Researcher: The target is a DUF943 domain-containing protein from Erwiniaceae, possibly a single domain of it: MKKLPCLILIFTLLSVGHPFFYPTKLIGVHQPSDNVIVLIVDHFPWTKKGKISWWENNRSKIFNRLKFDKEKYFIFIYNTHYKKDSGTDQDSDLLCFEDMATEQNCISKENRPLIVWHYPDGHTEYETESLLRRFY

The starting binder is a 119-residue nanobody: EVQLVESGGGLVQAGGSLRLSCAASGFTVSTSTMGWYRQAPGKQRVVVASIQYNGRTVYPDSVKGRFTISRDNAKNTVYLQMNSLKPEDTAVYYCAKFSLDGFDFYRHWGQGTQVTVSS

A model of the two together, with the target as the first chain:
């Protein structure tokens, strides 16, 4: 009996813990090719360590949902929400996903806090600098 | 280099059918995410059919049941079969390839083919 109250308390804290942590929410998963995966998230960590840790702690669950090239793959993580293409010049650079059967299927590419490169030799590289896209 | 050449457009009566073709070069259609888009005068391009790299197809409700995307891997060609055509389907139809170039996503577009559905 005493163990059940402790489990209920732990479950309650996890359920109410959102205001304290603002945990990362996985909003969408897209796979435009057999080796490219795009994730749409909310409340993504802002630190390099936090970004990488989130990916490493969650990748197994995400991979269980997918059939992909395990030898060589790329993960793009965007911290944003889906929007409808307004048809204006301001929306000319949206990333839109054809695997969605809805008009609200586009994202801004501005907030891309993480890229993961995984190579056939097992090596993994991380890009956590959003400014890298600017100098090209 | 990636090239997409659409063909098969034309004038058709309402209720009729057309089959569009998209001949691809510079990449392999069978492992690529491809789509058909249309653009009516004064409007933005909108997707009307998609075939994913793994063969899964996706359609918006406005054309579901009437349009079918398919591919012929031997000819490296993507098709759009359009049945039960309506005047609202009048547009320039474009074939597109989903692409990754460096750190950015974009689409390669064909030049388009006109489809006109008369009432």
């Amino acid at each position: 009996m005493k163990k059940l109250p402790c489990l209920i308390l732990i479950f309650t804290l996890l359920s109410v813990g959102h205001p304290f942590f603002y945990p990362t929410k996985l909003i969408g998963v897209h796979q435009p090719s057999d080796n490219v995966i795009v994730l749409i998230v909310d409340h993504f960590p802002w630190t390099k360590k936090g970004k990488i840790s989130w990916w490493e702690n969650n990748r197994s669950k995400i991979f269980n949902r997918l059939k992909f090239d395990k030898e060589k793959y790329f993960i793009f993580i965007y911290n944003t929400h889906y929007k409808k293409d307004s048809g204006t010049d301001q929306d000319s650079d949206l990333l839109c996903f054809e695997d969605m059967a809805t008009e609200q299927n586009c994202i801004s590419k501005e907030n891309r806090p993480l890229i993961v490169w995984h190579y056939p030799d097992g090596h993994t590289e991380y890009e956590t600098e959003s400014l890298l896209r600017r100098f090209y | 280099e990636v090239q997409l050449v659409e063909s098969g457009g034309g004038l058709v009566q309402a209720g009729g059918s057309l089959r569009l073709s998209c001949a691809a070069s510079g990449f392999t259609v069978s492992t690529s995410t491809m789509g058909w888009y249309r653009q009516a005068p004064g409007k933005q391009r909108v997707v009307v059919a998609s075939i994913q790299y793994n063969g899964r197809t996706v359609y918006p409700d406005s054309v579901k049941g009437r349009f079918t995307i398919s591919r012929d891997n031997a000819k490296n060609t993507v098709y759009l079969q359009m049945n039960s055509l309506k005047p609202e389907d009048t547009a320039v139809y474009y074939c597109a390839k989903f692409s990754l170039d460096g750190f950015d996503f974009y689409r390669h577009w064909g030049q388009g083919t006109q489809v006109t559905v008369s009432s």

Where do they meet?

Modeller: Numbering each chain sequentially, not by an antibody scheme, the binder's CDR3 covers hydrophobic target strand residues, including V36, F76 and W117. CDR1 and CDR2 meet the target's Q31 to D34 loop, while CDR2, CDR3 and the framework surround its acidic E98 and D99 loop. All structures and binding effects here are computed, not measured.

Researcher: Claim: the binder's D104->Y variant binds better than the start. Agree or disagree?

Modeller: Disagree; it is predicted to bind far worse. D104 in CDR3 forms a salt bridge with target K109. Tyrosine removes the charge and adds a bulky ring that may fit poorly, but the variant cannot be placed reliably, so the cause is uncertain.

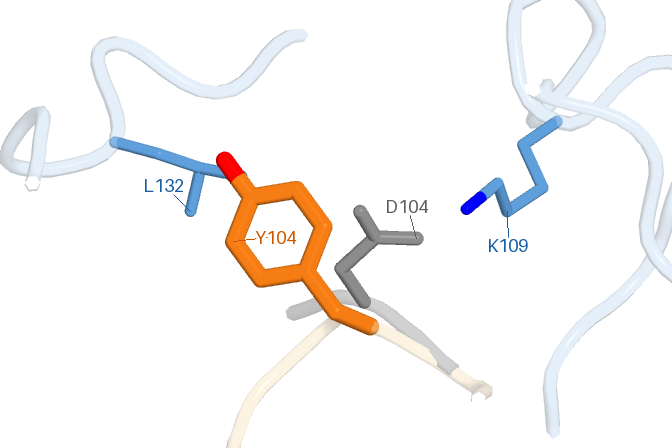
D104->Y near target K109 and L132, with the old side chain gray, the new one orange and target residues blue. Only one of the repeated predictions is pictured each time, with dashes for its possible hydrogen bonds; the text counts only contacts that most of the models share.

Researcher: Classify the effect of L100->I on affinity: enhancing, neutral or detrimental?

Modeller: Detrimental, by prediction. L100 in CDR3 rests against target V36 and F76. Isoleucine is similarly hydrophobic but branches nearer the backbone, which may spoil that fit. Its own contacts are unresolved.

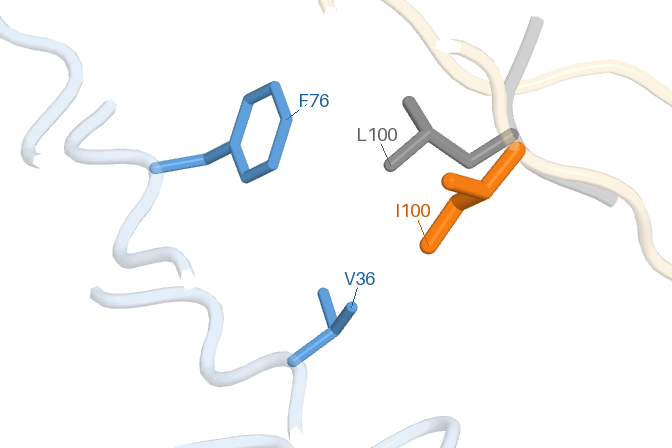
L100->I beside target V36 and F76.

Researcher: What consequence does F98->S have for binding?

Modeller: Predicted binding becomes much weaker. The F98 ring in CDR3 lies against target P32 and L95, linking two loops. No dependable complex emerges with serine, which is probably too small and polar to fill that space.

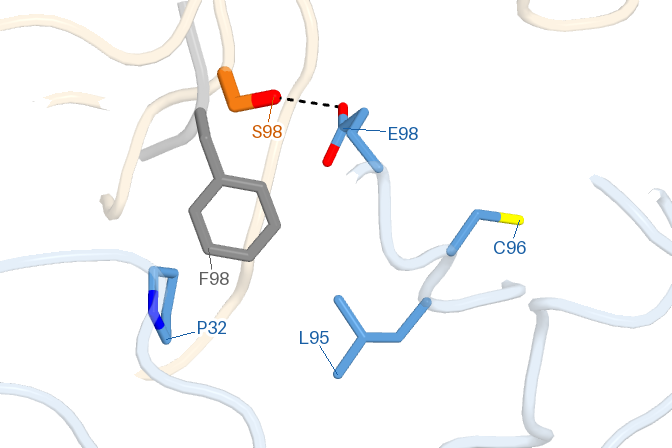
F98->S among target P32, L95, C96 and E98.

Researcher: Briefly: F98->Y and binding?

Modeller: It impairs predicted binding, though less than serine does. Tyrosine keeps a ring that could meet target P32 and L95, but its hydroxyl may be hard to accommodate there. The variant's placement is too uncertain to confirm that.

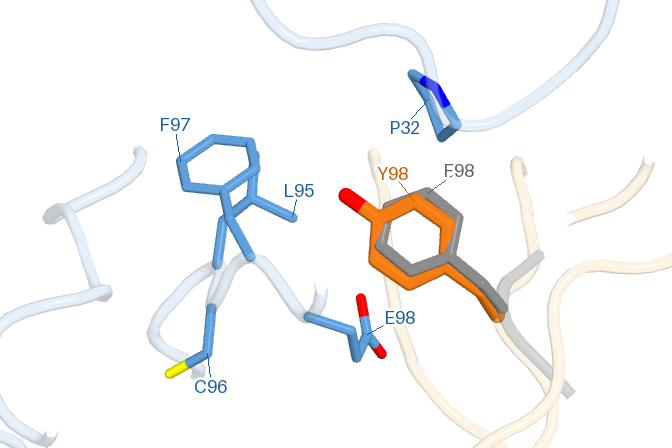
F98->Y with target P32 and L95 through E98.

Researcher: Claim: Q52->N beats the running best. Agree or disagree?

Modeller: Disagree; it is expected to bind far worse. Q52 in CDR2 leans on target D99. Asparagine keeps the amide but is one methylene shorter, so reach or nonpolar surface may matter. There is no trustworthy structure to check this against.

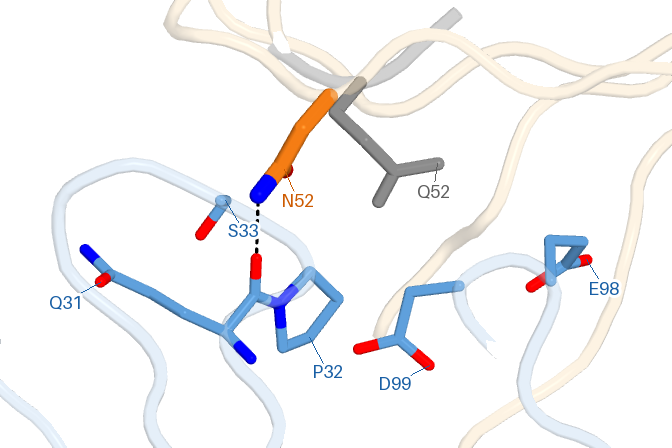
Q52->N near target P32, E98 and D99.

Researcher: Classify S50->T together with V58->L: enhancing, neutral or detrimental?

Modeller: Strongly detrimental in the prediction. In CDR2, S50 touches target E98, and V58 touches target D99 and A101. Both edits add bulk and might crowd this loop, but the new arrangement is unclear, and neither can be blamed alone.

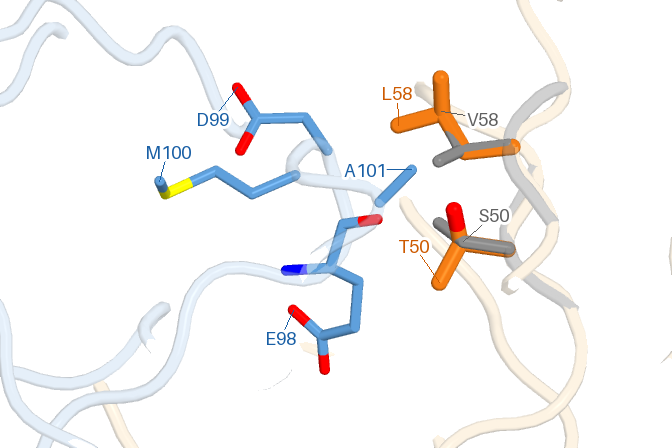
S50->T and V58->L, laid onto the earlier design's pose, beside target E98 through A101.

Researcher: What does F105->L do to binding?

Modeller: Predicted binding becomes stronger, and this variant replaces the start as the running best. F105 in CDR3 contacts target V36, V38, F76 and L95. Leucine keeps F76, L95 and the backbone hydrogen bond to target K109.

Elsewhere, binder L100 gains target F74 and binder F103 gains target E127, while binder Q44 loses its hydrogen bond to target G87. The smaller side chain may let CDR3 settle better as a whole.

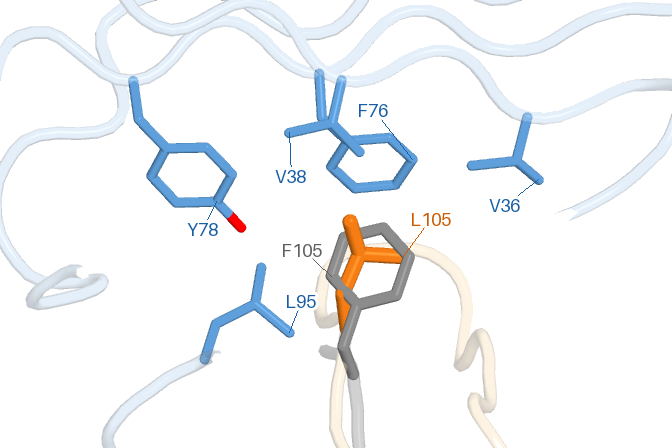
F105->L among target V36, V38, F76, Y78 and L95.

Researcher: Briefly: F103->R and binding?

Modeller: No clear predicted effect, so the running best stands. F103 in CDR3 lies against target I115, W117, E127 and R134, with a backbone hydrogen bond to target R112. Arginine loses R134, keeps the rest and adds a salt bridge to E127. The new charge pair may only offset the lost ring.

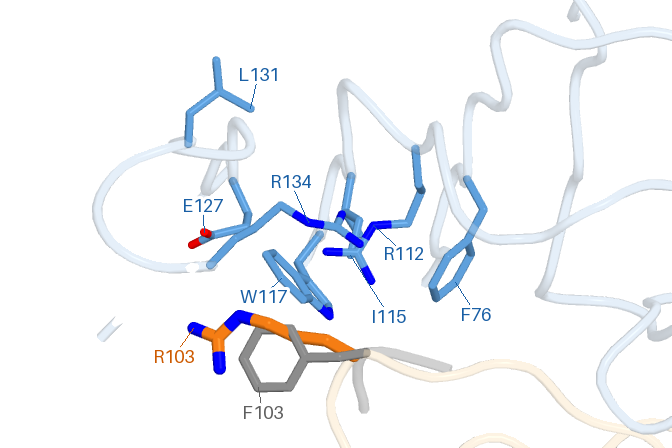
F103->R with target R112, I115, W117, E127 and R134.

Researcher: Claim: F103->L gives a better binder than the running best. Agree or disagree?

Modeller: Disagree; it is modelled as about equal and is not kept. Leucine retains target I115, W117 and the backbone bond to R112, while giving up E127 and R134. An aromatic ring seems dispensable here.

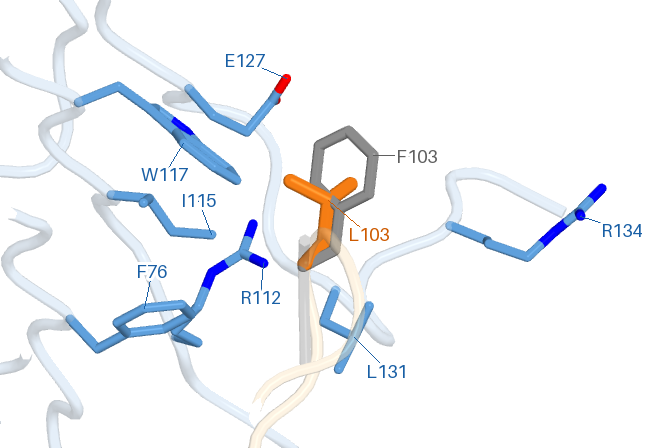
F103->L with target R112, I115, W117, E127 and R134.

Researcher: Is Y53->F enhancing, neutral or detrimental?

Modeller: Neutral for computed affinity, so tyrosine stays. Y53 in CDR2 lies along target Q31 to D34 and hydrogen bonds to Q31. Phenylalanine loses that bond and the P32 contact. Binder T31 and T33 gain hydrogen bonds to the same loop's backbone, which may compensate.

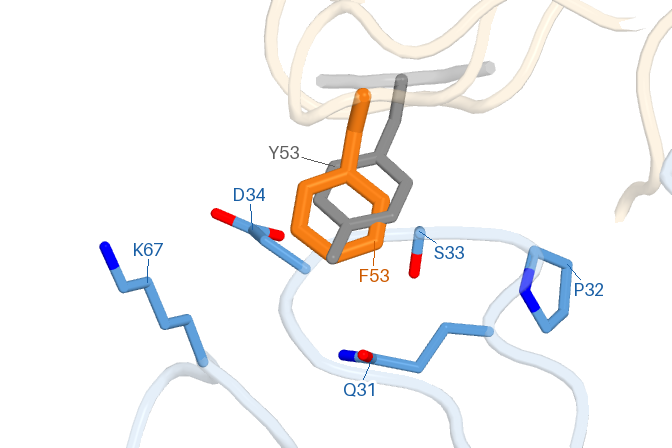
Y53->F beside target Q31 through D34 and K67.

Researcher: What consequence does F103->R combined with D104->S have?

Modeller: Modelled binding becomes stronger, and both edits join the running best. R103 contacts target W117 and forms a salt bridge with target E127, giving up phenylalanine's contacts with R112, I115 and R134. S104 loses the bridge to target K109 and finds no lasting partner.

Since F103->R alone is neutral, serine seems to help, at least beside arginine. Perhaps removing the neighbouring negative charge frees arginine to engage the target; the contacts alone do not explain the gain.

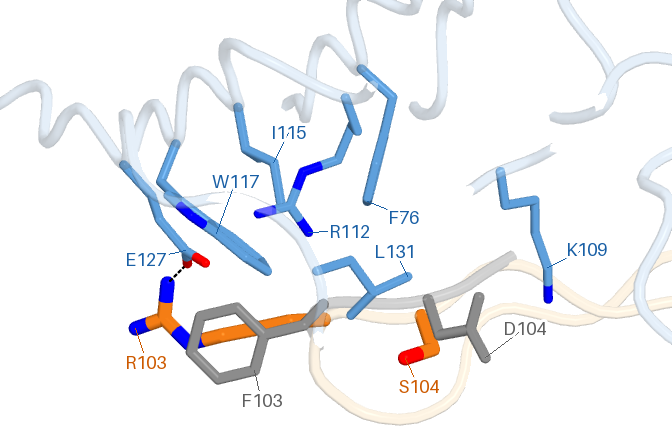
F103->R and D104->S near target K109, I115, W117 and E127.

Researcher: Briefly: A96->D and binding?

Modeller: It severely impairs predicted binding. A96, at the base of CDR3, only grazes target E98. The variant has no reliable docking, but aspartate would plausibly put one negative charge near another in a confined space.

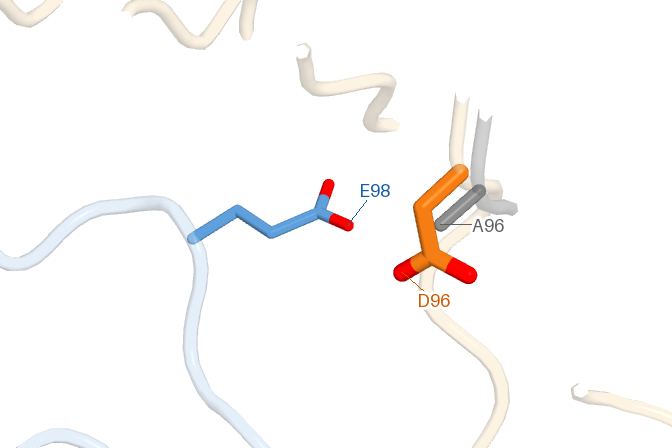
A96->D near target E98.

Researcher: Claim: G102->A improves on the running best. Agree or disagree?

Modeller: Disagree; it is predicted to bind worse. G102 in CDR3 just brushes target W117, and alanine makes no persistent target contact. Glycine may allow a backbone turn that alanine strains.

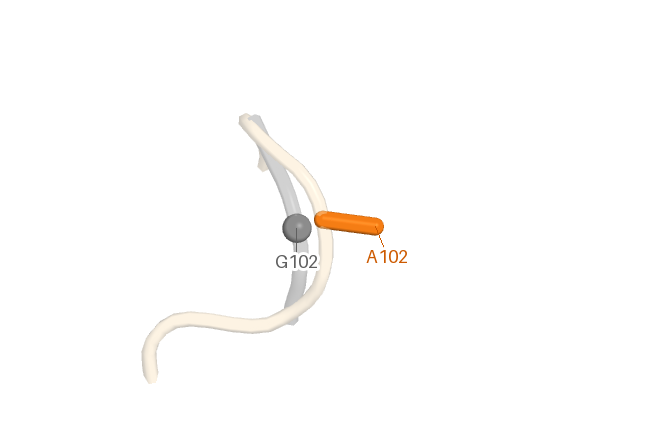
G102->A, with no target residue close enough to be drawn.

Researcher: Classify R103->V: enhancing, neutral or detrimental?

Modeller: Detrimental to computed affinity. Valine keeps target W117 and recovers target I115 and the backbone bond to R112, but loses the salt bridge to E127. That bridge may matter more now that binder S104 is present, or valine's short, branched shape may suit the loop poorly.

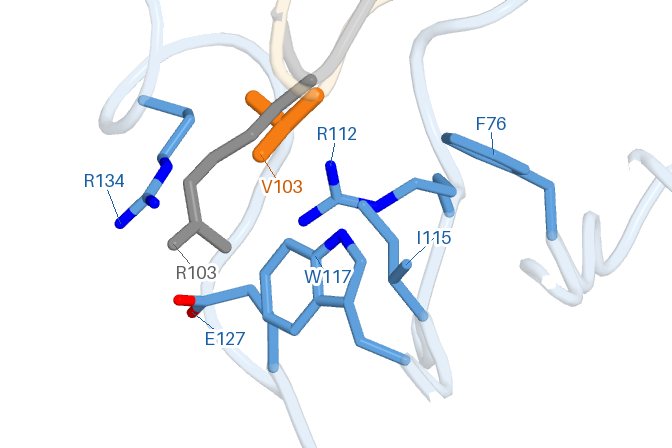
R103->V with target R112, I115, W117 and E127.

Researcher: What happens to binding with L105->F in this background?

Modeller: It is predicted to weaken. Phenylalanine keeps leucine's contacts and adds target V36, V38 and Y78, while binder L100 gains target V36 and binder R103 gains target I115. Extra contacts need not mean a better fit: leucine is favored in both backgrounds, perhaps because the ring crowds this patch.

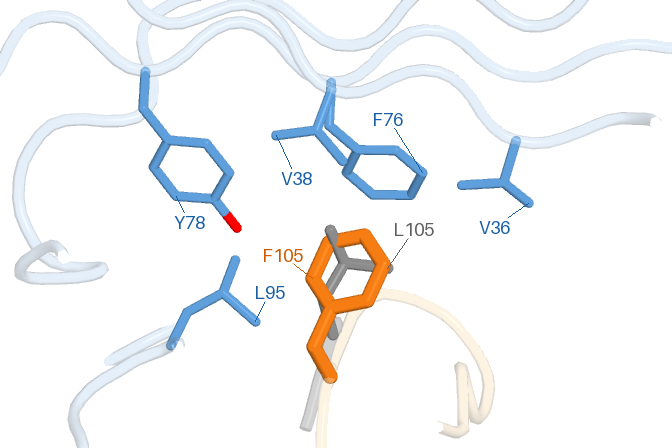
L105->F among target V36, V38, F76, Y78 and L95.

Researcher: Briefly: L100->F plus L105->F, and binding?

Modeller: The pair impairs modelled binding. F100 keeps target F74 and F76 and adds V36, while F105 adds target V36 and V38. Binder R103 also comes near target R134, a possible repulsion. Since L105->F is unfavorable alone, the effect of L100->F remains open.

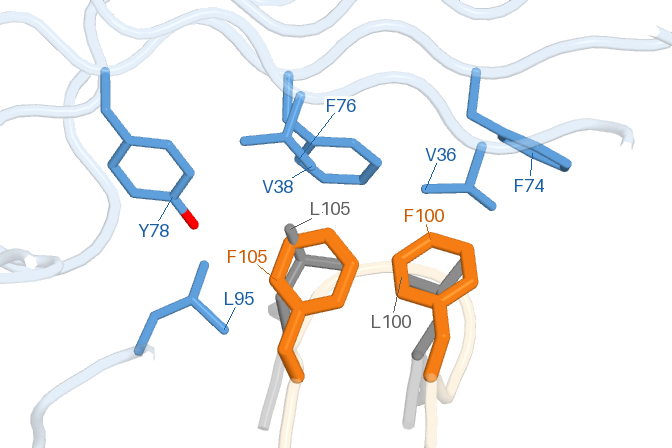
L100->F and L105->F against target V36, V38, F74, F76 and L95.

Researcher: Claim: the Q52->L variant binds better than the running best. Agree or disagree?

Modeller: Agree, it is predicted to bind better and becomes the running best. Leucine keeps glutamine's contact with target D99 and adds target E98. Binder T33 also gains packing against E98, while binder Y37 loses it. Acidic residues have nonpolar carbons too, and leucine may cover those, which fits the poor result for the shorter, polar asparagine.

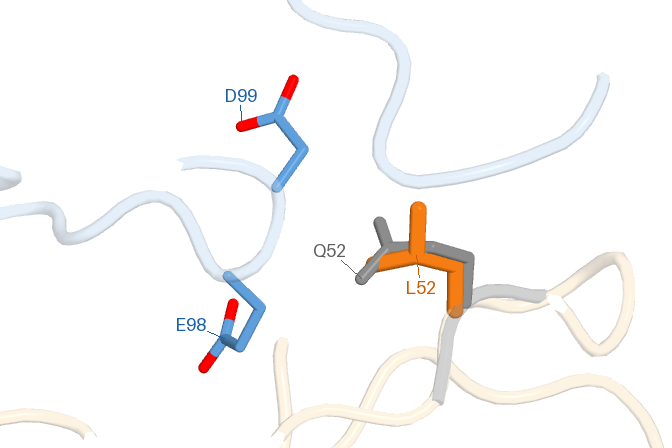
Q52->L beside target E98 and D99.

Researcher: Which design is best overall?

Modeller: The one carrying Q52->L, F103->R, D104->S and F105->L. It is predicted to bind far better than the start, with a confidently modelled interface.

Its sequence is: EVQLVESGGGLVQAGGSLRLSCAASGFTVSTSTMGWYRQAPGKQRVVVASILYNGRTVYPDSVKGRFTISRDNAKNTVYLQMNSLKPEDTAVYYCAKFSLDGRSLYRHWGQGTQVTVSS

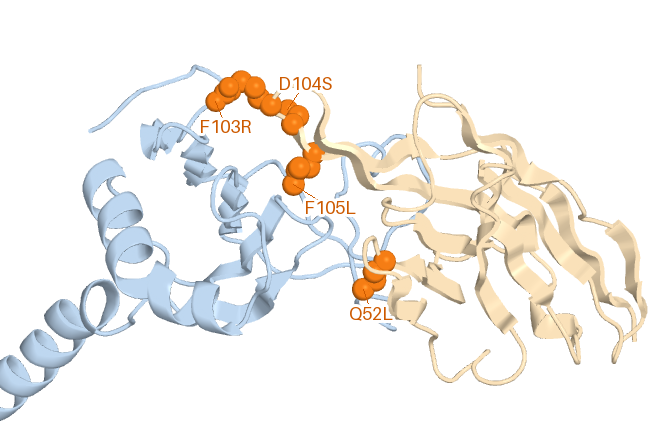
The whole final complex, with the target pale blue, the binder pale orange and side chains that differ from the start as orange spheres.

Researcher: What does this target want from a binder?

Modeller: The predictions favor hydrophobic side chains of particular shapes in CDR3: F98 against target P32, V36 and L95, L100 against target V36, F74 and F76, and L105 against target F76 and L95. Binder position 103 accepts phenylalanine, leucine or arginine beside D104, but the favored combination is a small, neutral S104 with R103, which rests on target W117 and pairs with target E125 and E127.

Target E98 takes hydrogen bonds from binder Y37 and S50 and a salt bridge from binder R107, while binder L52 and V58 give that loop nonpolar cover. Binder T33 and an aromatic residue at 53 hold the target's Q31 to D34 loop, and framework Q39, Q44 and R45 meet target K84 to G87. Several of these positions are never varied, so their roles rest on modelled contacts alone.

On the binder, the predictions argue against aspartate at 96, serine or tyrosine at 98, isoleucine at 100, alanine at 102, valine at 103, tyrosine at 104 and phenylalanine at 105. In CDR2, they disfavor asparagine at 52 and enlarging 50 and 58 together.